# Nanobody mutants against a Pseudomonas N-acetyltransferase domain-containing protein

Target sequence: MDELVIRKISALAPQIRELEAQSVADGFRFLTRLIAEWESGANRFDQQGECFLGVFRNGRLIAVGGLSSDPFSEPGVGRLRRVYVARASRGRNVGKALVQQLLELASEHFRVVRLSTDTPEGAAFYLRCGFRPIQDEHATHMKSLVEIT

Starting nanobody, numbered sequentially along the chain: QVQLVETGGGLVQTGGSLRLSCKASGRTSNIYAMGWFRQAPGKERDFVAKINELINSITYADSVKGRFTISRDNASNMVYLLMNNLKPEDTAVYYCAAKQMIIIGGIPTIRVAYWGQGTQVTVSS

Backbone model:
Amino acid sequence: MDELVIRKISALAPQIRELEAQSVADGFRFLTRLIAEWESGANRFDQQGECFLGVFRNGRLIAVGGLSSDPFSEPGVGRLRRVYVARASRGRNVGKALVQQLLELASEHFRVVRLSTDTPEGAAFYLRCGFRPIQDEHATHMKSLVEIT
Amino acid sequence: QVQLVETGGGLVQTGGSLRLSCKASGRTSNIYAMGWFRQAPGKERDFVAKINELINSITYADSVKGRFTISRDNASNMVYLLMNNLKPEDTAVYYCAAKQMIIIGGIPTIRVAYWGQGTQVTVSS
């Protein structure tokens, strides 16, 4: 009945503040950083190979996630950033679907995608998305990609 | 659910130019890539060019780089292929393709490729 739509976000809509508030209540600050960096122009996920996606259910924003170059690595390494799923929408594979779309897009531009997560729940989630843990100063998990044209 | 219709094929002399067009209609939301493939008689379908708006990416096959240009008009749901400096080996049926993420039962689970019916391009010596 209801369809989820995954769309590119090119301008932050007011709905991002609702997700930010939830994430802050969960103890996370990365959506606050997203908004600050977007407003200042420091990072809008708008370089070649980069994107910021939203998942919408009946027009309501229920999840976000970004793909960028990894600033701590050489060219060809991407990074997932700012992945968050609204509390009411968890347990429905929304996060996995979003991450899989980001990884498919990443495979066109990056050979490896890295990320950091500091919670057991995040780590378990990314393992289910096909990432493996690594020992590194700037990342906790990675996934090698197969380039497809 | 998505229909792709190509136009603009025809007969052209070596060194000439053609512009192919492809219109997408139907349920076009969540189309994230569009592109062109071609198939000469008796050959496999070969990649030509692709545009992915989500990541600001345009990709060309090596054999067409510098001669072909892909572009997209989102307002009209059109994708174009401008083919310059055409050679006899460019003779083929050209197919428009699109990729879409489909949600079934409220869960985004399927990525589907759609294909047009093709348009013939013939480059004479």

All structures here are computed, and each outcome comes from comparing predicted interfaces rather than from a measurement.

## CDR2 and CDR3 against the target's strands and helix

When L54S is applied to the starting binder, contact with the target should weaken sharply. L54, in CDR2, packs against the target's strand residue K8 and helix residue L105. With serine there, the mutant has no reliable pose, so no new contacts can be described. A small polar side chain probably cannot replace the nonpolar surface that leucine offers to L105 and the long stem of K8. The starting design remains the current lead.

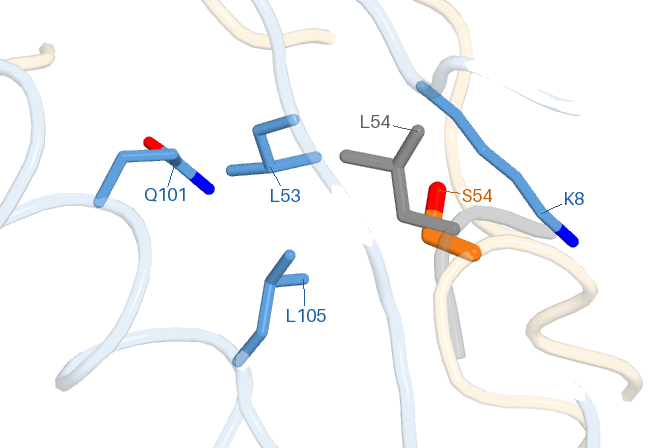
L54S, with the old side chain in gray, the new one in orange, and target residues K8, L53, Q101 and L105 in blue. Each close-up shows one of several predicted models, with close polar atoms joined by dashes; the text follows the consensus of the predictions, so the two can differ.

I103V on the binder: predicted binding is about level with the current lead. In CDR3, I103 rests on L4 and V5 near the target's N-terminus. Valine, one carbon shorter but still branched and hydrophobic, keeps L4 and gives up V5. The V5 contact therefore seems to matter little in this pose. The mutation is not kept.

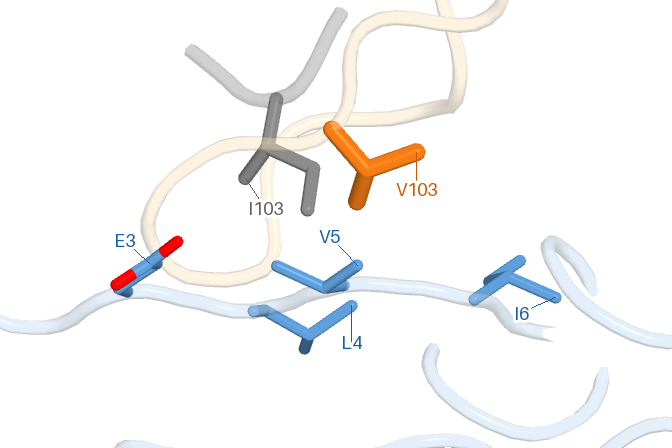
I103V beside target residues E3, L4, V5 and I6.

R111N is expected to improve binding. The binder's R111, in CDR3, lies against Q100 and E104 on the target helix and forms a salt bridge with E104. Asparagine gives up the salt bridge and the Q100 contact, but still packs against E104 and hydrogen-bonds to both Q101 and E104. A short amide may suit this polar helix face better than a long, flexible charged chain. This mutant becomes the current lead.

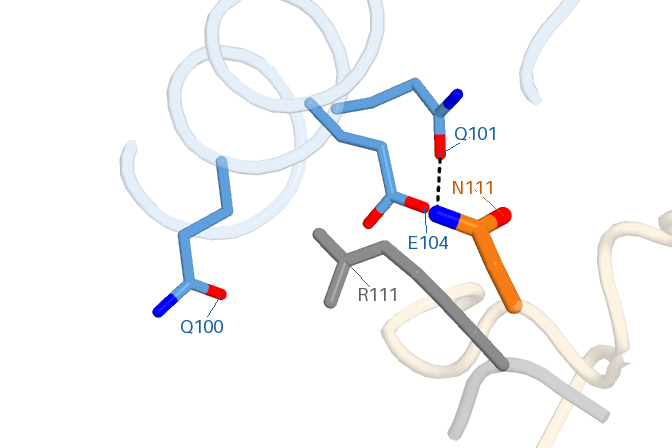
R111N beside target residues Q100, Q101 and E104.

When I58M/G106A is applied, contact with the target should stay much the same. In CDR2, isoleucine and methionine at 58 both only graze the target's Q48. In CDR3, G106 brushes the target's D2 and L4, while alanine makes no lasting contact. Both positions sit at the margin of this pose, which likely explains the indifference. Neither mutation is carried forward.

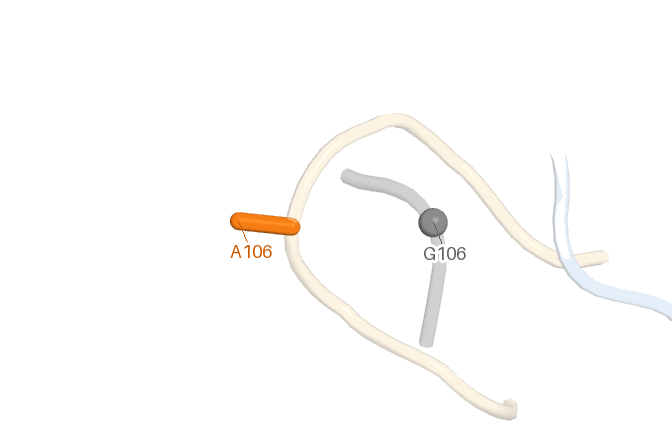
G106A, with the old binder laid onto the new pose and no target residue near enough to draw.

## CDR2 near the target's L105, and the CDR3 tip

L54G on the binder: predicted binding is down against the current lead. Leucine's packing on the target's K8 and L105 gives way to faint contact with K8, E50 and C51. The binder's M101 picks up the target's L53, but its I55 no longer packs against E108, and its N111 loses the hydrogen bond to E104. Glycine and serine both remove hydrophobic bulk, which suggests that this bulk helps seat CDR2. The contacts do not show why serine fares worse. L54 stays.

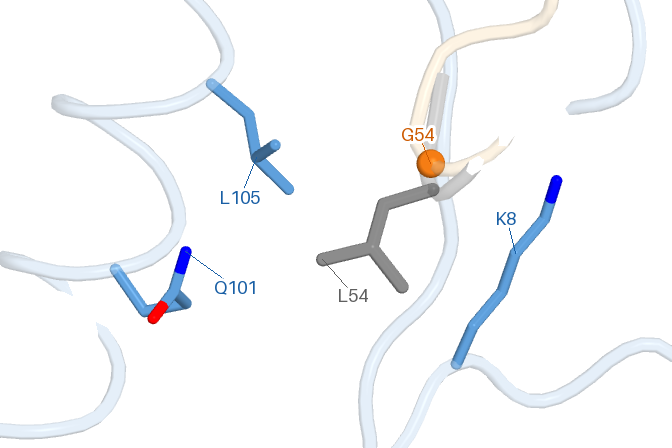
L54G beside target residues K8, Q101 and L105.

I55L is expected to leave binding about as it is. The binder's I55, in CDR2, packs against the target's G49, C51, L105 and E108, and its backbone hydrogen-bonds to the backbone of G49. Leucine preserves all of this and also reaches H109, while the binder's N56 loses a hydrogen bond to the backbone of the target's D46. The site appears to accept either aliphatic shape. The current lead keeps isoleucine.

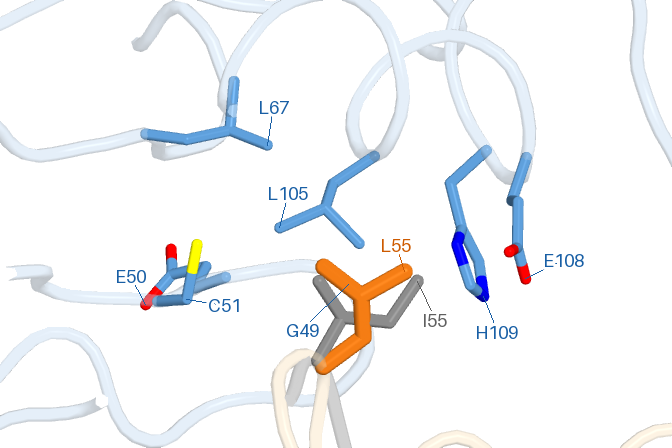
I55L among target residues including G49, C51, L105, E108 and H109.

When I107S is applied, contact with the target should hold roughly steady. I107 in CDR3 leans on the target's L4, and serine has no persistent partner. Meanwhile, the binder's T109 gains packing on the target's I6. Either that contact compensates or the original one contributes little. The mutation is set aside.

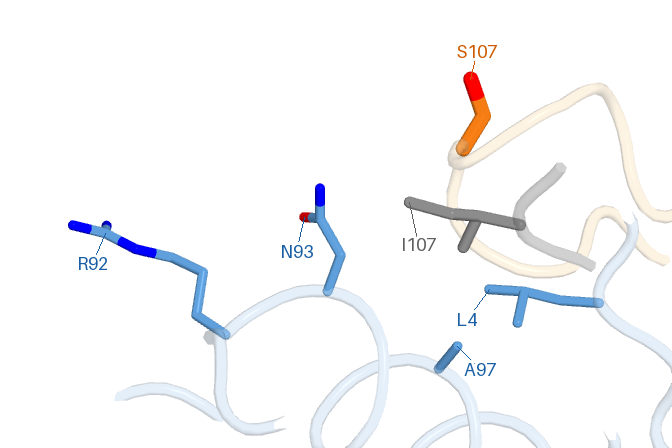
I107S near target residues L4, R92, N93 and A97.

G106N on the binder: predicted binding is essentially flat against the current lead. Glycine skims the target's D2 and L4, and asparagine skims only L4. Elsewhere, the binder's N111 stops packing against the target's E104. As with alanine, the added side chain seems to find nothing to grip in this pose, and G106 is retained.

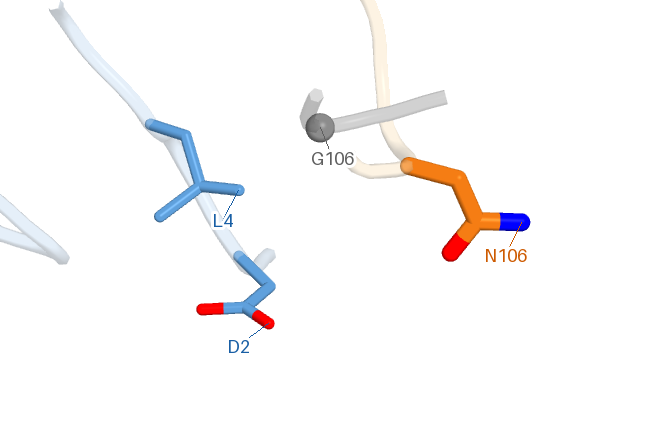
G106N near target residues D2 and L4.

I55Y is expected to weaken binding severely. Isoleucine fits between the target's G49 and C51 on one side and helix residues L105 and E108 on the other. With tyrosine, the prediction settles on no dependable pose. Since leucine is tolerated, the likely problem is a rigid ring and hydroxyl too large for the space. The mutant is dropped.

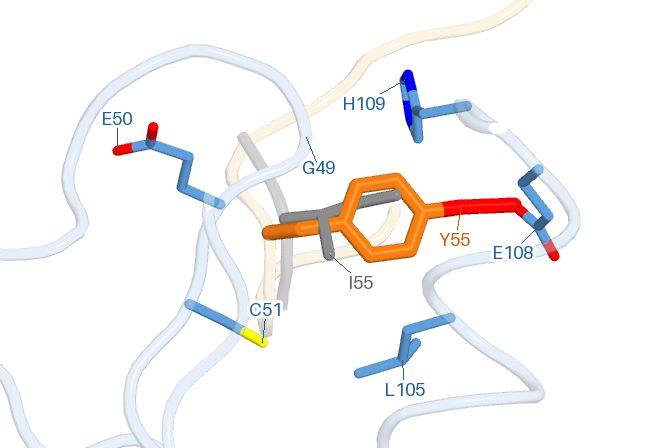
I55Y among target residues G49, E50, C51, L105, E108 and H109.

## CDR1 and the flank of CDR2

When Y32R/I58L is applied, contact with the target should weaken. In the current lead, Y32 of CDR1 packs against the target's L105. Arginine instead lies on I6 and hydrogen-bonds to Q101, while leucine at binder position 58 loses the faint touch on Q48. The pose shifts, and the binder gains hydrogen bonds from N30 to the target's L4 backbone and from S57 to E108, plus packing of L54 on Q101.

However, the binder's N52 loses its hydrogen bond to the target's E108, and both E53 and L54 let go of K8. Disturbed CDR2 contacts may account for the decline, but neither mutation is tested alone, so the blame cannot be assigned. Both are discarded.

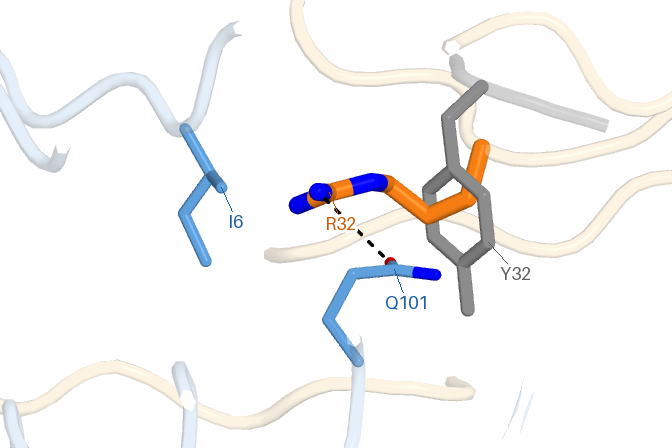
Y32R beside target residues I6 and Q101, with the old binder laid onto the new pose.

N56Y/S57H on the binder: predicted binding falls below the current lead. N56 hydrogen-bonds to the target's K8 and the backbone of D46. Tyrosine keeps the K8 bond and packs against both residues, but loses the D46 bond. S57 hardly reaches the target's Q48, whereas histidine packs against Q48, E108 and H109 and hydrogen-bonds to the E108 backbone. The binder's N111 loses its packing on E104.

The enlarged CDR2 footprint does not explain the decline, and it shows that added contact need not mean a better predicted interface. Neither mutation is kept.

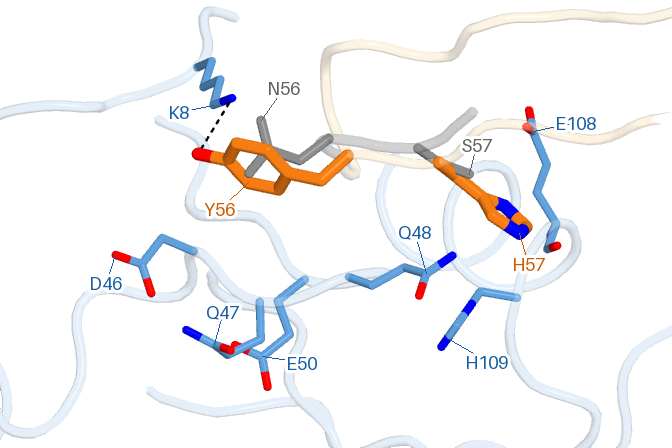
N56Y/S57H with target residues including K8, D46, Q48, E108 and H109.

## CDR3 and CDR1 along the target's N-terminal segment

I55L/G105P is expected to improve binding. The binder's G105, in CDR3, has no stable contact, while proline packs against the target's loop residues L4 and R92. L55 keeps the packing on the target's G49, C51, L105 and E108, but not the backbone bond to G49.

The pose shifts and draws in CDR1: the binder's R27 forms a salt bridge with the target's E3, and N30 hydrogen-bonds to the backbone of L4 and I6. In exchange, the binder's E53 and N56 lose their hydrogen bonds to K8, and N56 also loses its bond to D46. Because I55L alone makes little difference, proline is the likelier driver, perhaps by stiffening the loop and offering a nonpolar ring, though the two may cooperate. The double mutant becomes the current lead.

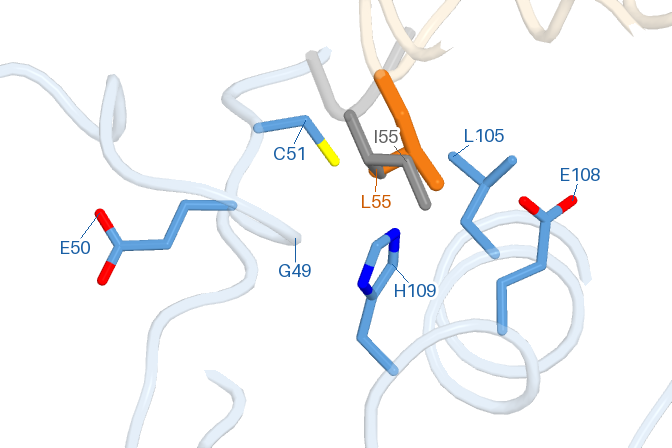
The I55L mutation of I55L/G105P, with target residues including G49, C51, L105 and E108.

When P105R is applied, contact with the target should weaken greatly. Proline's packing on the target's L4 and R92 disappears, and arginine finds no steady partner. The pose moves again, and the binder's R27 and N30 lose their bonds to the N-terminal segment. The earlier CDR2 hydrogen bonds to the target's K8 and G49 return, without rescuing the mutant. Like glycine, arginine lacks proline's backbone constraint, and its positive charge may also be unwelcome near R92. P105 stays.

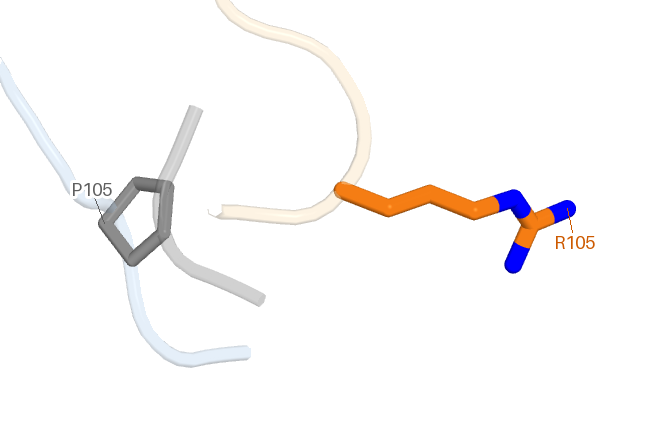
P105R, with the old binder laid onto the new pose and no target residue close enough to draw.

N30S on the binder: predicted binding is about even with the current lead. Asparagine's hydrogen bonds to the backbone of the target's L4 and I6 give way to a serine hydrogen bond with E3. The binder's I102 gains packing on E3, while its Y32 loses a hydrogen bond to E104. A small polar residue can apparently find more than one way to engage this segment. N30 is retained.

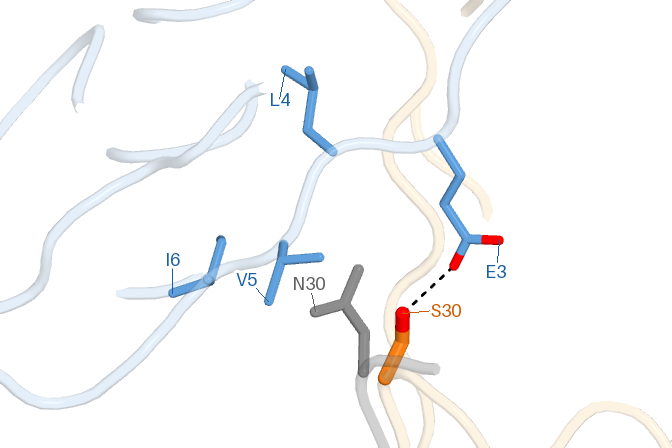
N30S beside target residues E3, L4, V5 and I6.

N30H/K99T is expected to weaken binding drastically. Histidine at binder position 30 only brushes the target's V5, I6 and R7, without asparagine's bonds to the backbone. K99 in CDR3 forms a salt bridge with the target's E104, and threonine makes no consistent contact. The pose shifts: the binder's R27 leaves E3, its Y32 leaves Q101 and E104, and the older CDR2 bonds to K8 and G49 reappear.

The result with serine suggests that the particular bonds of N30 are replaceable. Histidine's bulk, the lost salt bridge or both could still be responsible. Neither mutation is carried forward.

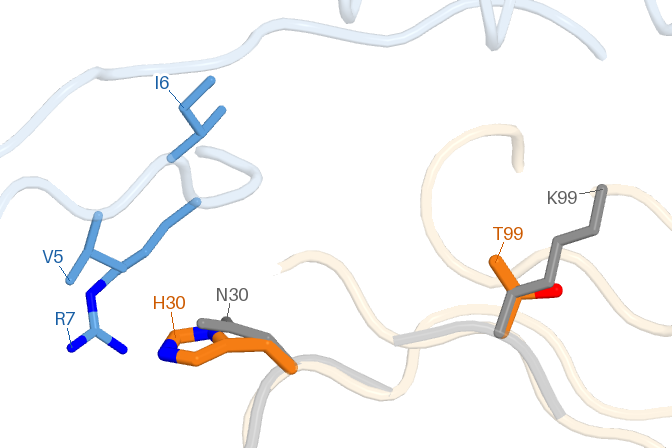
N30H/K99T with target residues V5, I6 and R7, the old binder laid onto the new pose.

When M101V is applied, contact with the target should strengthen. Methionine and valine at this CDR3 position both pack against the target's Q101. Elsewhere there are only losses: the binder's Y32 gives up its hydrogen bond to E104, L54 its packing on K8, and L55 its packing on G49. These contacts do not account for the gain, although a compact, less flexible side chain might help the loop settle. The mutation is kept.

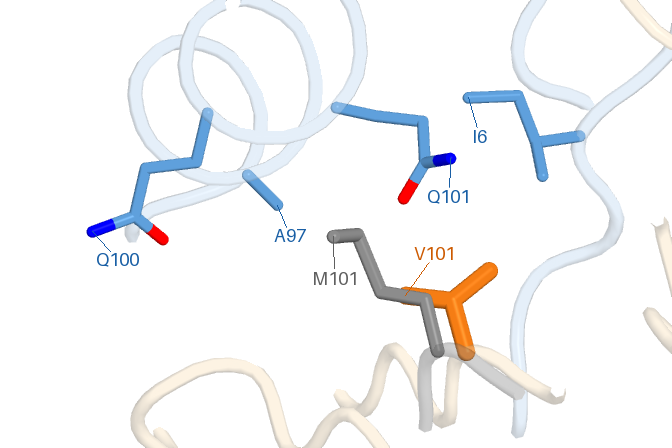
M101V beside target residues I6, A97, Q100 and Q101.

## What this target wants from a binder

The best design overall carries I55L/M101V/G105P/R111N. It has a confidently modelled interface and is predicted to bind far better than the starting nanobody.

Final sequence: QVQLVETGGGLVQTGGSLRLSCKASGRTSNIYAMGWFRQAPGKERDFVAKINELLNSITYADSVKGRFTISRDNASNMVYLLMNNLKPEDTAVYYCAAKQVIIIPGIPTINVAYWGQGTQVTVSS

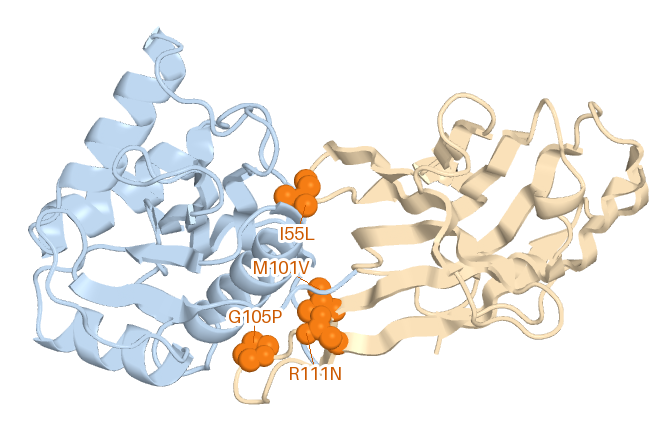
The whole final complex, with the target in pale blue, the binder in pale orange, and side chains that differ from the start as orange spheres.

The predictions favor aliphatic side chains in CDR2, around the target's L105. In the final model, the binder's L54 packs against the target's I6, R7, L53, Q101 and L105, while its L55 meets C51, L105 and E108. Leucine or isoleucine suits position 55.

Along the target helix, the favored design pairs acids with lysines: binder K99 with E104, and binder K50 with E108, which also hydrogen-bonds to binder N52. Neither lysine is tested on its own. The binder's Y32 and V101 rest on the target's Q101. Valine is preferred to methionine at 101, and asparagine to arginine at 111, although N111 is not among the final model's main contacts.

At the target's N-terminal segment, the predictions favor proline at binder position 105, against D2, L4 and R92. Nearby, the binder's I103 and I104 add nonpolar packing, and the backbones of I103 and G106 hydrogen-bond to those of the target's L4 and R92, respectively. CDR1 supplies R27 opposite the target's E3, and a small polar residue, asparagine or serine, at 30.

The predictions disfavor serine or glycine at binder position 54, tyrosine at 55 and arginine at 105, along with the pairs Y32R/I58L, N56Y/S57H and N30H/K99T. Positions 58, 106 and 107 appear to offer little to gain, though they are varied only before the pose shift that comes with I55L/G105P.